Minibinder variants against a Cytophagales peptidase A2 domain

An isoleucine on a strand near the target's N terminus stood out at this site, a nonpolar side chain with several binder residues gathered around it. The target was a peptidase A2 domain-containing protein from Cytophagales, possibly just one domain of it, and the binder was a 74-residue minibinder. All structures and binding outcomes here were computed, not measured.

Target sequence: MAQKESVIVPMHSIHPKPIVKATLNGKTAYFLLDTGSDINIVNSLGAGEYDFALHKVNYSNRGSIATVNGIERDFSHAYNIHMMIGGKPIHCGFVSMDISSIIKSIRKKTGISIAGIIGSDTMKSYHFIIDYENEVIAMKLEK

Starting binder: MDKIDVNIWKYEDDENKIAVPALAEKKGKKQRYLLNVNIKTMKILDIEPWGDPSIELTDKDLKRILKLVKKKLQ

Folding the sequences together gives this model.
């Protein structure tokens, strides 16, 4: 029986959307928390750096997805991703697409180059609490 | 150190562990730290600074933080 435990980590940015520190396949990776996205997104151009794989998805019979870039039809699934936050695993899937323009914009504002975005489905599943007063994110992750 | 402010985050699954977000101010500069503390032993388990870590916490500052935490736990 998998049990979850409370994890509390810093917000590495206090701009309109929080940034958290994670690892992808053992490498440090920063993620933007975005309630405006249902899904998690990882930058497709990061596949070499973070050692994950892409599989192009044909969504012609399933429509499109809404993201921070608007409606998207040209994207991939990322797999072989092992993500950790606060030293604990977080099991979630990633859509991959080129988000270079978002990364550049956030880097200008924060000095942080994000690897991707954590969306609402994951935040709900792991009971995220965004505490702007103390600048921390609380969640319940697997042991 | 001019000011240290602390808060308490209780872990639902560990009655002996708390998270302590702390805000330190020195000469107009502010720095945040997240401490994990064992409340039975009053030992600091770890400290993570974030933002611009230009303020260094001395042993005296850490004792001050623990005193503030102890007061809030009353």
């Amino acid at each position: 029986m998998a049990q979850k435990e409370s994890v509390i980590v810093p917000m590495h940015s206090i701009h309109p959307k929080p940034i958290v520190k994670a690892t992808l396949n053992g490498k440090t990776a920063y993620f933007l928390l975005d309630t405006g996205s249902d899904i998690n997104i990882v930058n497709s151009l990061g596949a070499g750096e973070y050692d994950f794989a892409l599989h192009k998805v044909n969504y012609s019979n399933r429509g499109s997805i809404a993201t921070v870039n608007g409606i998207e039809r040209d994207f991939s699934h990322a797999y072989n991703i092992h993500m950790m936050i606060g030293g604990k695993p977080i099991h979630c899937g990633f859509v991959s697409m080129d988000i270079s323009s978002i990364i550049k914009s956030i880097r200008k504002k924060t000095g942080i180059s994000i690897a991707g975005i954590i969306g609402s489905d994951t935040m709900k599943s792991y009971h995220f609490i965004i505490d702007y007063e103390n600048e921390v994110i609380a969640m319940k992750l697997e042991k | 150190m001019d000011k240290i402010d602390v808060n308490i985050w209780k872990y639902e699954d560990d009655e002996n562990k708390i998270a302590v977000p702390a805000l330190a101010e020195k000469k107009g500069k502010k720095q945040r730290y997240l401490l994990n503390v064992n409340i039975k032993t009053m030992k600091i388990l770890d400290i993570e600074p974030w933002g611009d870590p230009s303020i260094e916490l001395t042993d005296k500052d850490l004792k001050r933080i623990l005193k503030l935490v102890k007061k809030k736990l009353q």

The site had two parts. One ran from the target's N terminus through that isoleucine, I8, to P10 and H12. The other comprised target I129 to K140, with a turn at E133 and N134. Each variant was made from the best design so far, called the reference, and compared with it. Replacements always refer to the binder.

1. P21D replaced a proline in the binder's second strand that rested against target N134. The variant ranked far worse, and no reliable pose emerged. A carboxylate here would lie near target D131, E133 and E135, so charge repulsion may have added to the cost of losing the ring.

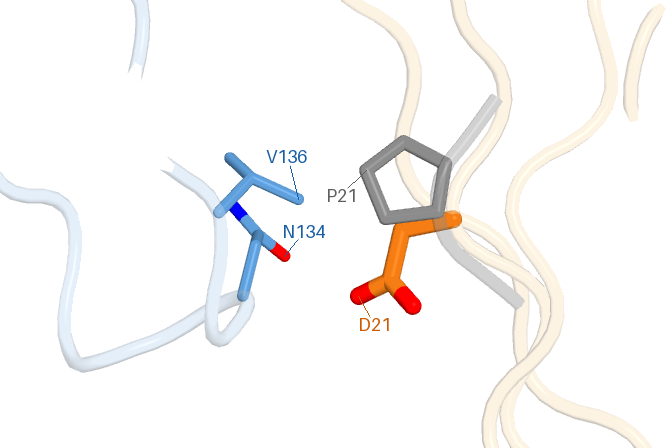
P21D beside target N134 and V136, overlaid on the reference pose, with the old side chain in gray, the new one in orange and target residues in blue. Here and below, any dashes link polar atoms that lie close in one sampled model; the text counts only contacts that most of the models share.

2. W9H/D13N changed two loop residues. W9 lay across target I8, I129, D131, V136 and A138 and hydrogen-bonded to D131. D13 touched target E5, close to its like charge, and hydrogen-bonded to the backbone of S6. Predicted affinity decreased, and the binder could not be placed with confidence. The smaller, more polar histidine probably covered the largely nonpolar patch less well, although the two replacements could not be judged separately.

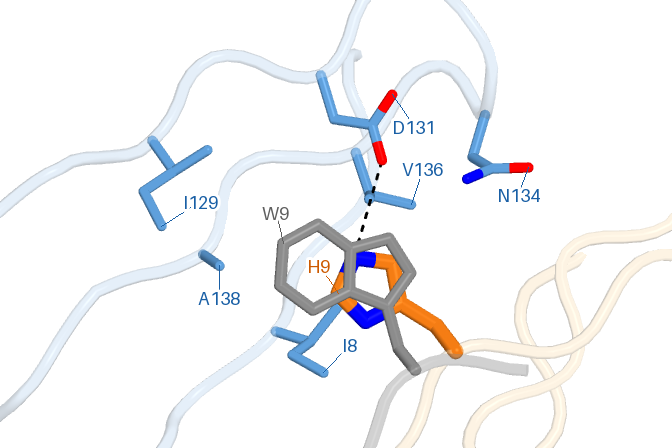
W9H with target I8, I129, D131, N134, V136 and A138.

3. R32H altered an arginine in the third strand that lay against target E135 and formed a salt bridge with it. The outcome was a large decrease in predicted affinity, with no dependable model of the complex. Histidine is shorter and mostly uncharged at neutral pH, so it was unlikely to preserve the ion pair.

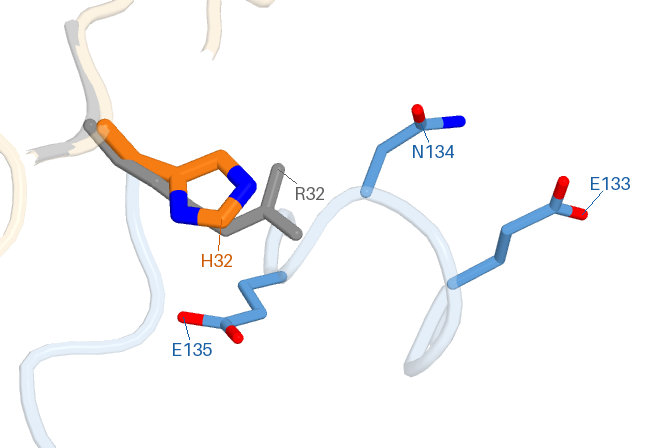
R32H superposed on the reference pose near target E133, N134 and E135.

4. P21G removed the side chain that touched target N134. This variant ranked worse, and its pose was uncertain. Glycine adds no charge, so the result suggested that proline's small nonpolar ring or its backbone rigidity was useful in itself. The larger loss with aspartate was consistent with an extra penalty for charge.

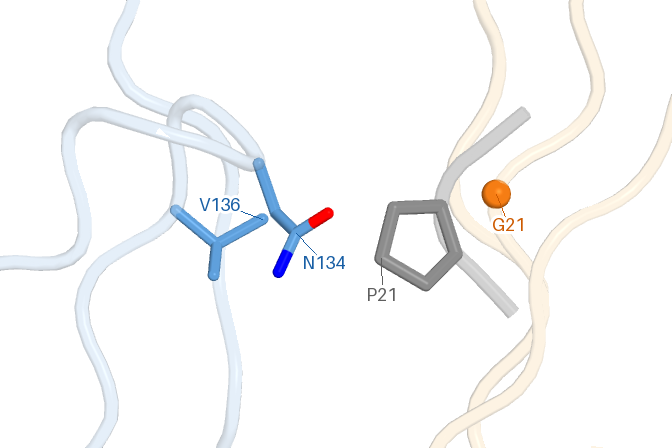
P21G next to target N134 and V136.

5. D13V put a nonpolar residue in place of the aspartate that sat near target E5 and bonded to the S6 backbone. Predicted affinity was essentially unchanged, and the reference stayed. V13 packed against target S6 and I8. Elsewhere, binder W9 reached N134, L34 reached V136 and W50 bonded to the E135 backbone, while N7, W9 and Y11 lost their packing with N134, D131 and S6, respectively. Relief of the repulsion and the new contacts apparently balanced the lost hydrogen bond and packing.

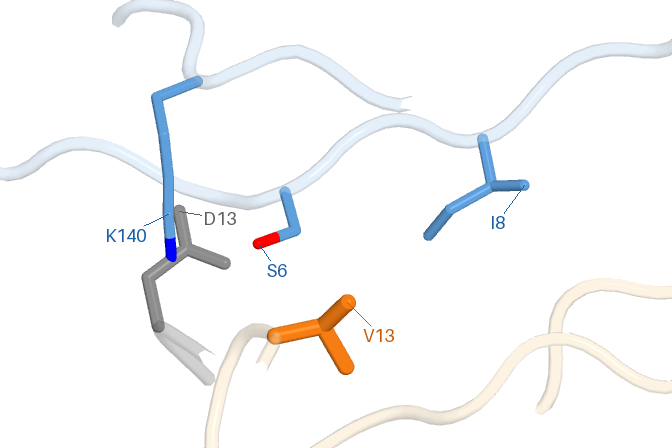
D13V with target S6, I8 and K140, the earlier binder overlaid on the new pose.

6. E48L changed a glutamate in the fourth strand that leaned on target P10. The design ranked much worse and had no trustworthy pose. Leucine might seem a natural partner for a proline ring, and the known contact did not explain the loss. A polar tip may have been needed at this edge of the site.

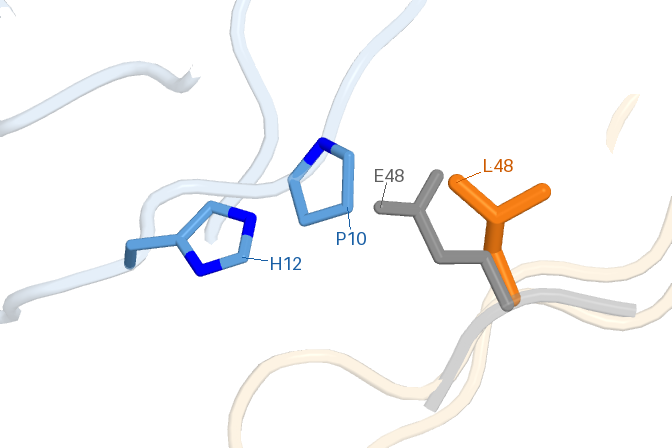
E48L placed on the reference pose beside target P10 and H12.

7. R32Y exchanged the salt-bridge partner of target E135 for an aromatic residue. Predicted affinity decreased sharply, and the binding mode was left unresolved. Tyrosine can donate a hydrogen bond but has no positive charge, and its rigid ring was probably a poor substitute for arginine's long, flexible side chain.

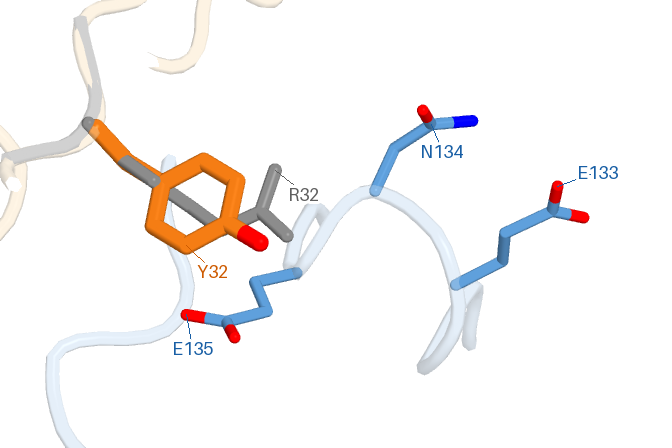
R32Y overlaid on the reference pose, with target E133, N134 and E135.

8. W50P replaced a loop tryptophan that packed against target P10, E135 and V136 and hydrogen-bonded to the M11 backbone. The variant ranked better and became the reference. P50 touched only target H12, but binder P21 and L34 now both reached V136, and R32 gained a hydrogen bond to the E133 backbone. Removing the bulky indole may have let the binder's strands settle closer to the target.

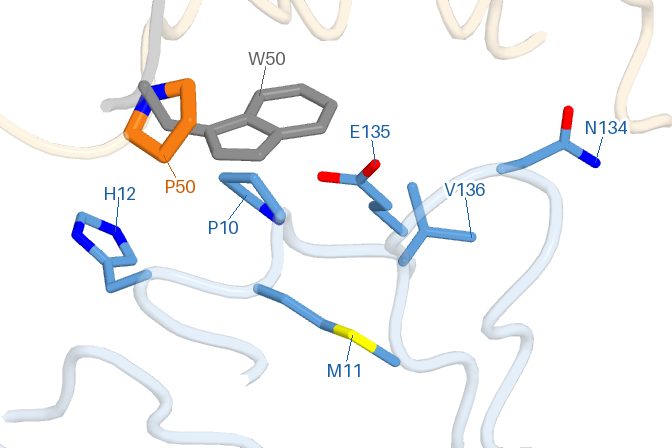
W50P among target P10, M11, H12, N134, E135 and V136.

9. R32E reversed the charge of the arginine, which now bonded to the target's E133 backbone and packed against N134 and E135 while keeping its salt bridge. A large decrease in predicted affinity followed, and no convincing pose was found. Glutamate could supply neither the bond nor the ion pair, and it probably repelled E135.

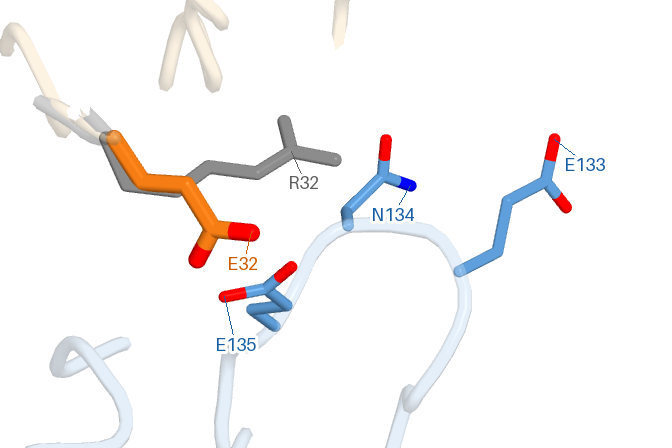
R32E set on the reference pose near target E133, N134 and E135.

10. R32K kept a positive charge at the position that contacted target E133, N134 and E135. It ranked far worse than the reference. K32 still packed against E135 and formed the salt bridge, but the E133 backbone bond and the N134 contact were gone. Binder P21 also lost V136, and P50 lost H12. Charge alone seemed insufficient: arginine's broad guanidinium group can engage a carboxylate and a backbone carbonyl together more readily than lysine's single amine.

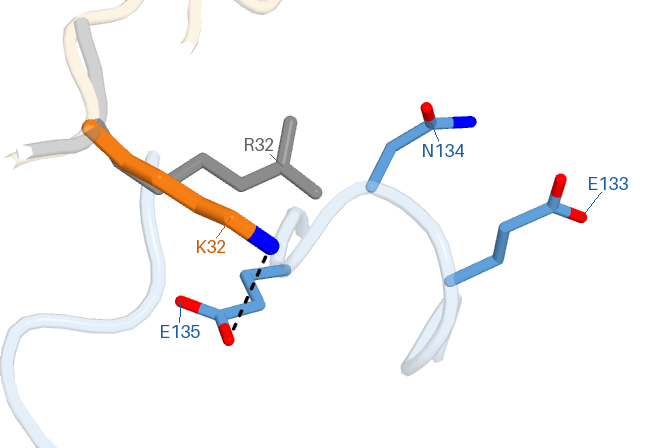
R32K facing target E133, N134 and E135.

11. E48Y placed an aromatic ring where the glutamate met target P10. Predicted affinity decreased steeply, and the pose was too uncertain to interpret. With leucine also disfavored, the position appeared to prefer a flexible polar or acidic side chain to a more hydrophobic one, though the contacts did not establish why.

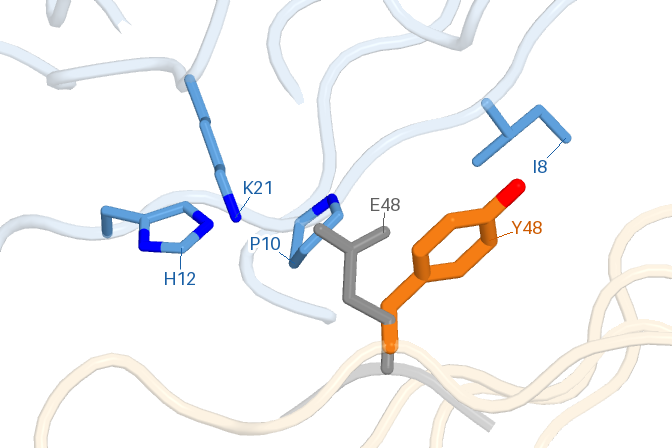
E48Y with target I8, P10, H12 and K21.

12. Y11V/R32H shortened a loop tyrosine that lay on target S6 and I8, and replaced the arginine that engaged E133, N134 and E135. The pair ranked far worse, without a credible pose. R32H alone had caused a large loss in the starting design and could account for this one, so little was learned about valine at position 11.

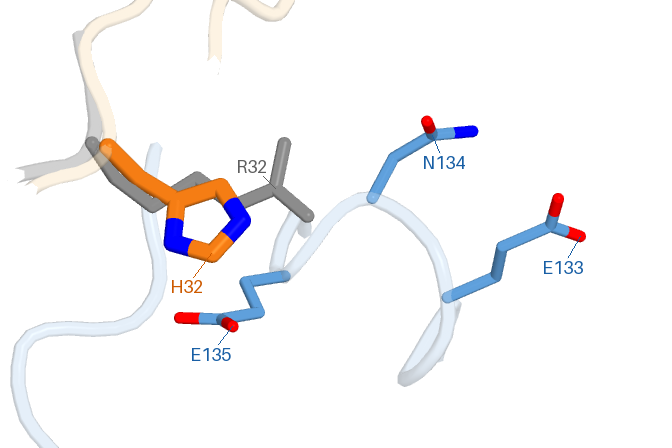
R32H from the double variant, superposed on the reference pose beside target E133, N134 and E135.

13. L34H changed a leucine in the third strand that nestled against target I8, V9, P10 and V136. The decrease in predicted affinity was large, and the complex could not be modelled reliably. All those neighbors were nonpolar, so a flat, polar imidazole probably fitted poorly and lacked hydrogen-bonding partners.

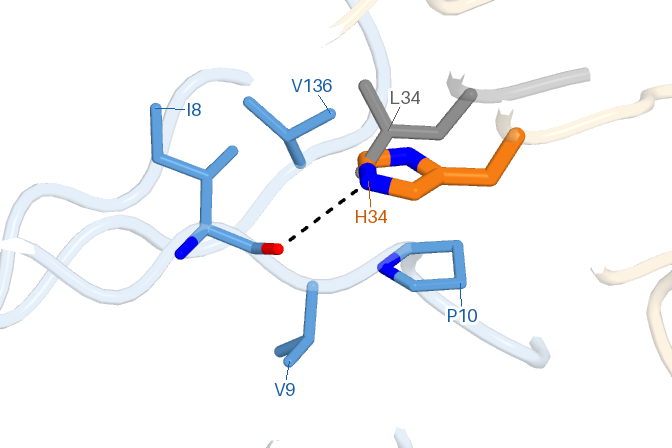
L34H against target I8, V9, P10 and V136.

14. W9Y/P50N replaced the tryptophan that covered target I8, I129, V136 and A138 and bonded to D131, along with the proline that touched H12. Predicted affinity increased, and both replacements were carried forward. Y9 kept the D131 hydrogen bond and packed against I8, D131, N134 and V136, giving up I129 and A138. N50 rested on P10 and bonded to the backbones of M11 and E135, linking the two parts of the site. The backbone of binder E12 also gained a hydrogen bond to target S6, and E48 gained one to H12. The added polar contacts plausibly helped, but neither replacement could be credited alone.

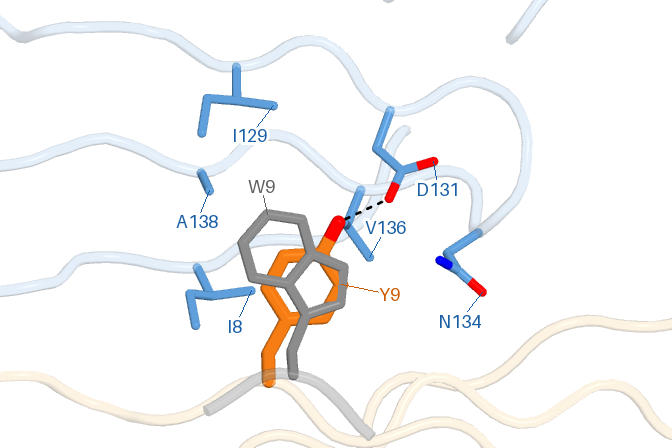
W9Y with target I8, I129, D131, N134, V136 and A138.

15. L34Y enlarged the leucine, which in this reference touched target I8, V9 and P10. The variant ranked much worse. Y34 kept P10 but left I8 and V9, lying instead on E135 and V136 and bonding to the E135 backbone. Binder Y9 gained A138 but lost N134, N7 lost its hydrogen bond to N134, and R32 no longer packed against E135. As with histidine, a flat ring seemed ill suited to the space leucine filled, and here it apparently disturbed the neighboring contacts.

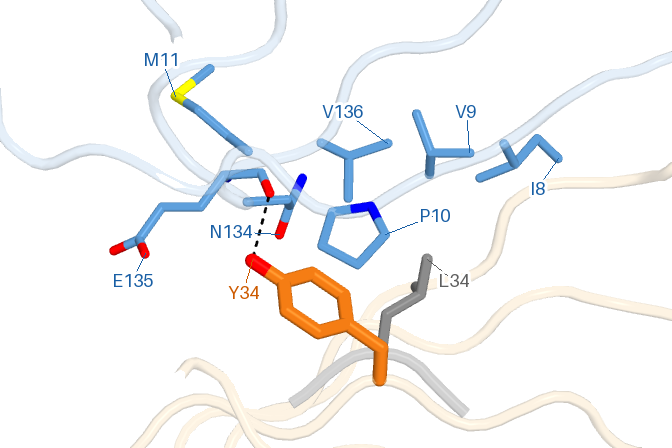
L34Y surrounded by target I8, V9, P10, M11, N134, E135 and V136.

16. K10Y changed a loop lysine that only grazed target S6 and I8. This design ranked better and became the reference. Y10 packed against target A2 and K4 and formed backbone-to-backbone hydrogen bonds with Q3 and E5. Binder Y9 now touched E5 and let go of N134, while E12 traded its bond to S6 for a backbone pairing with E5. D13 was no longer close to the charge of E5. The ring probably gave the target's N-terminal tail a surface to lie on, helping it pair with the binder loop like a strand.

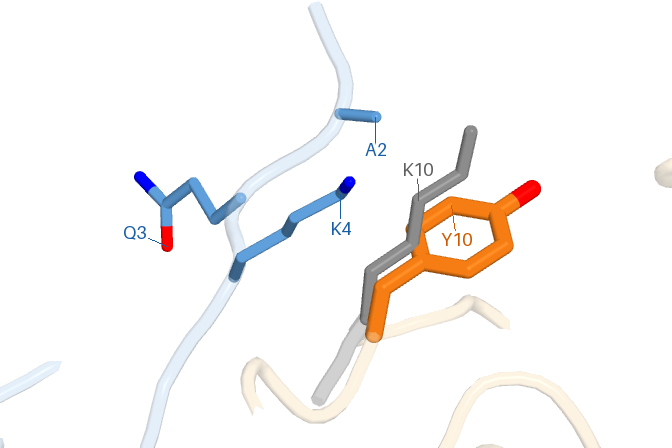
K10Y alongside target A2, Q3 and K4.

The best design overall was variant 16, which differed from the start by W9Y/K10Y/W50N. It ranked far better than the starting binder, and its interface was predicted with confidence.

Final binder: MDKIDVNIYYYEDDENKIAVPALAEKKGKKQRYLLNVNIKTMKILDIEPNGDPSIELTDKDLKRILKLVKKKLQ

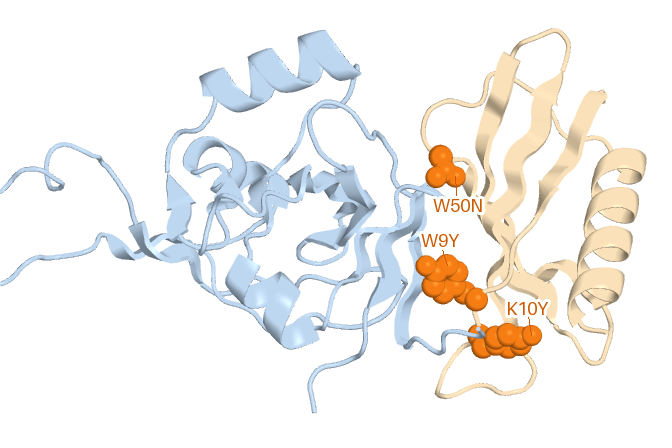
The final complex, with the target in pale blue, the binder in pale orange and the side chains that differ from the start as orange spheres.

The predictions favored a binder with a nonpolar center and well-placed hydrogen bonds around it. At the center, position 34 called for an aliphatic leucine against target I8, V9 and P10, with binder Y11 and A19 also covering I8. Position 9 suited a large aromatic residue able to span I8 and V136 while bonding to D131. At the acidic turn, arginine at 32 was preferred to every alternative tried, pairing with E135 and the E133 backbone, while binder P21 and N7 met N134.

At the edges, the models favored tyrosine at 10 along the target's N-terminal tail, glutamate at 48 beside P10 and H12, and a compact residue at 50, where asparagine reached the backbones of M11 and E135. Position 13 tolerated valine without gain. The replacements to avoid, by these predictions, were aspartate or glycine at 21, histidine or tyrosine at 34, leucine or tyrosine at 48, and any of those tried at 32, even lysine.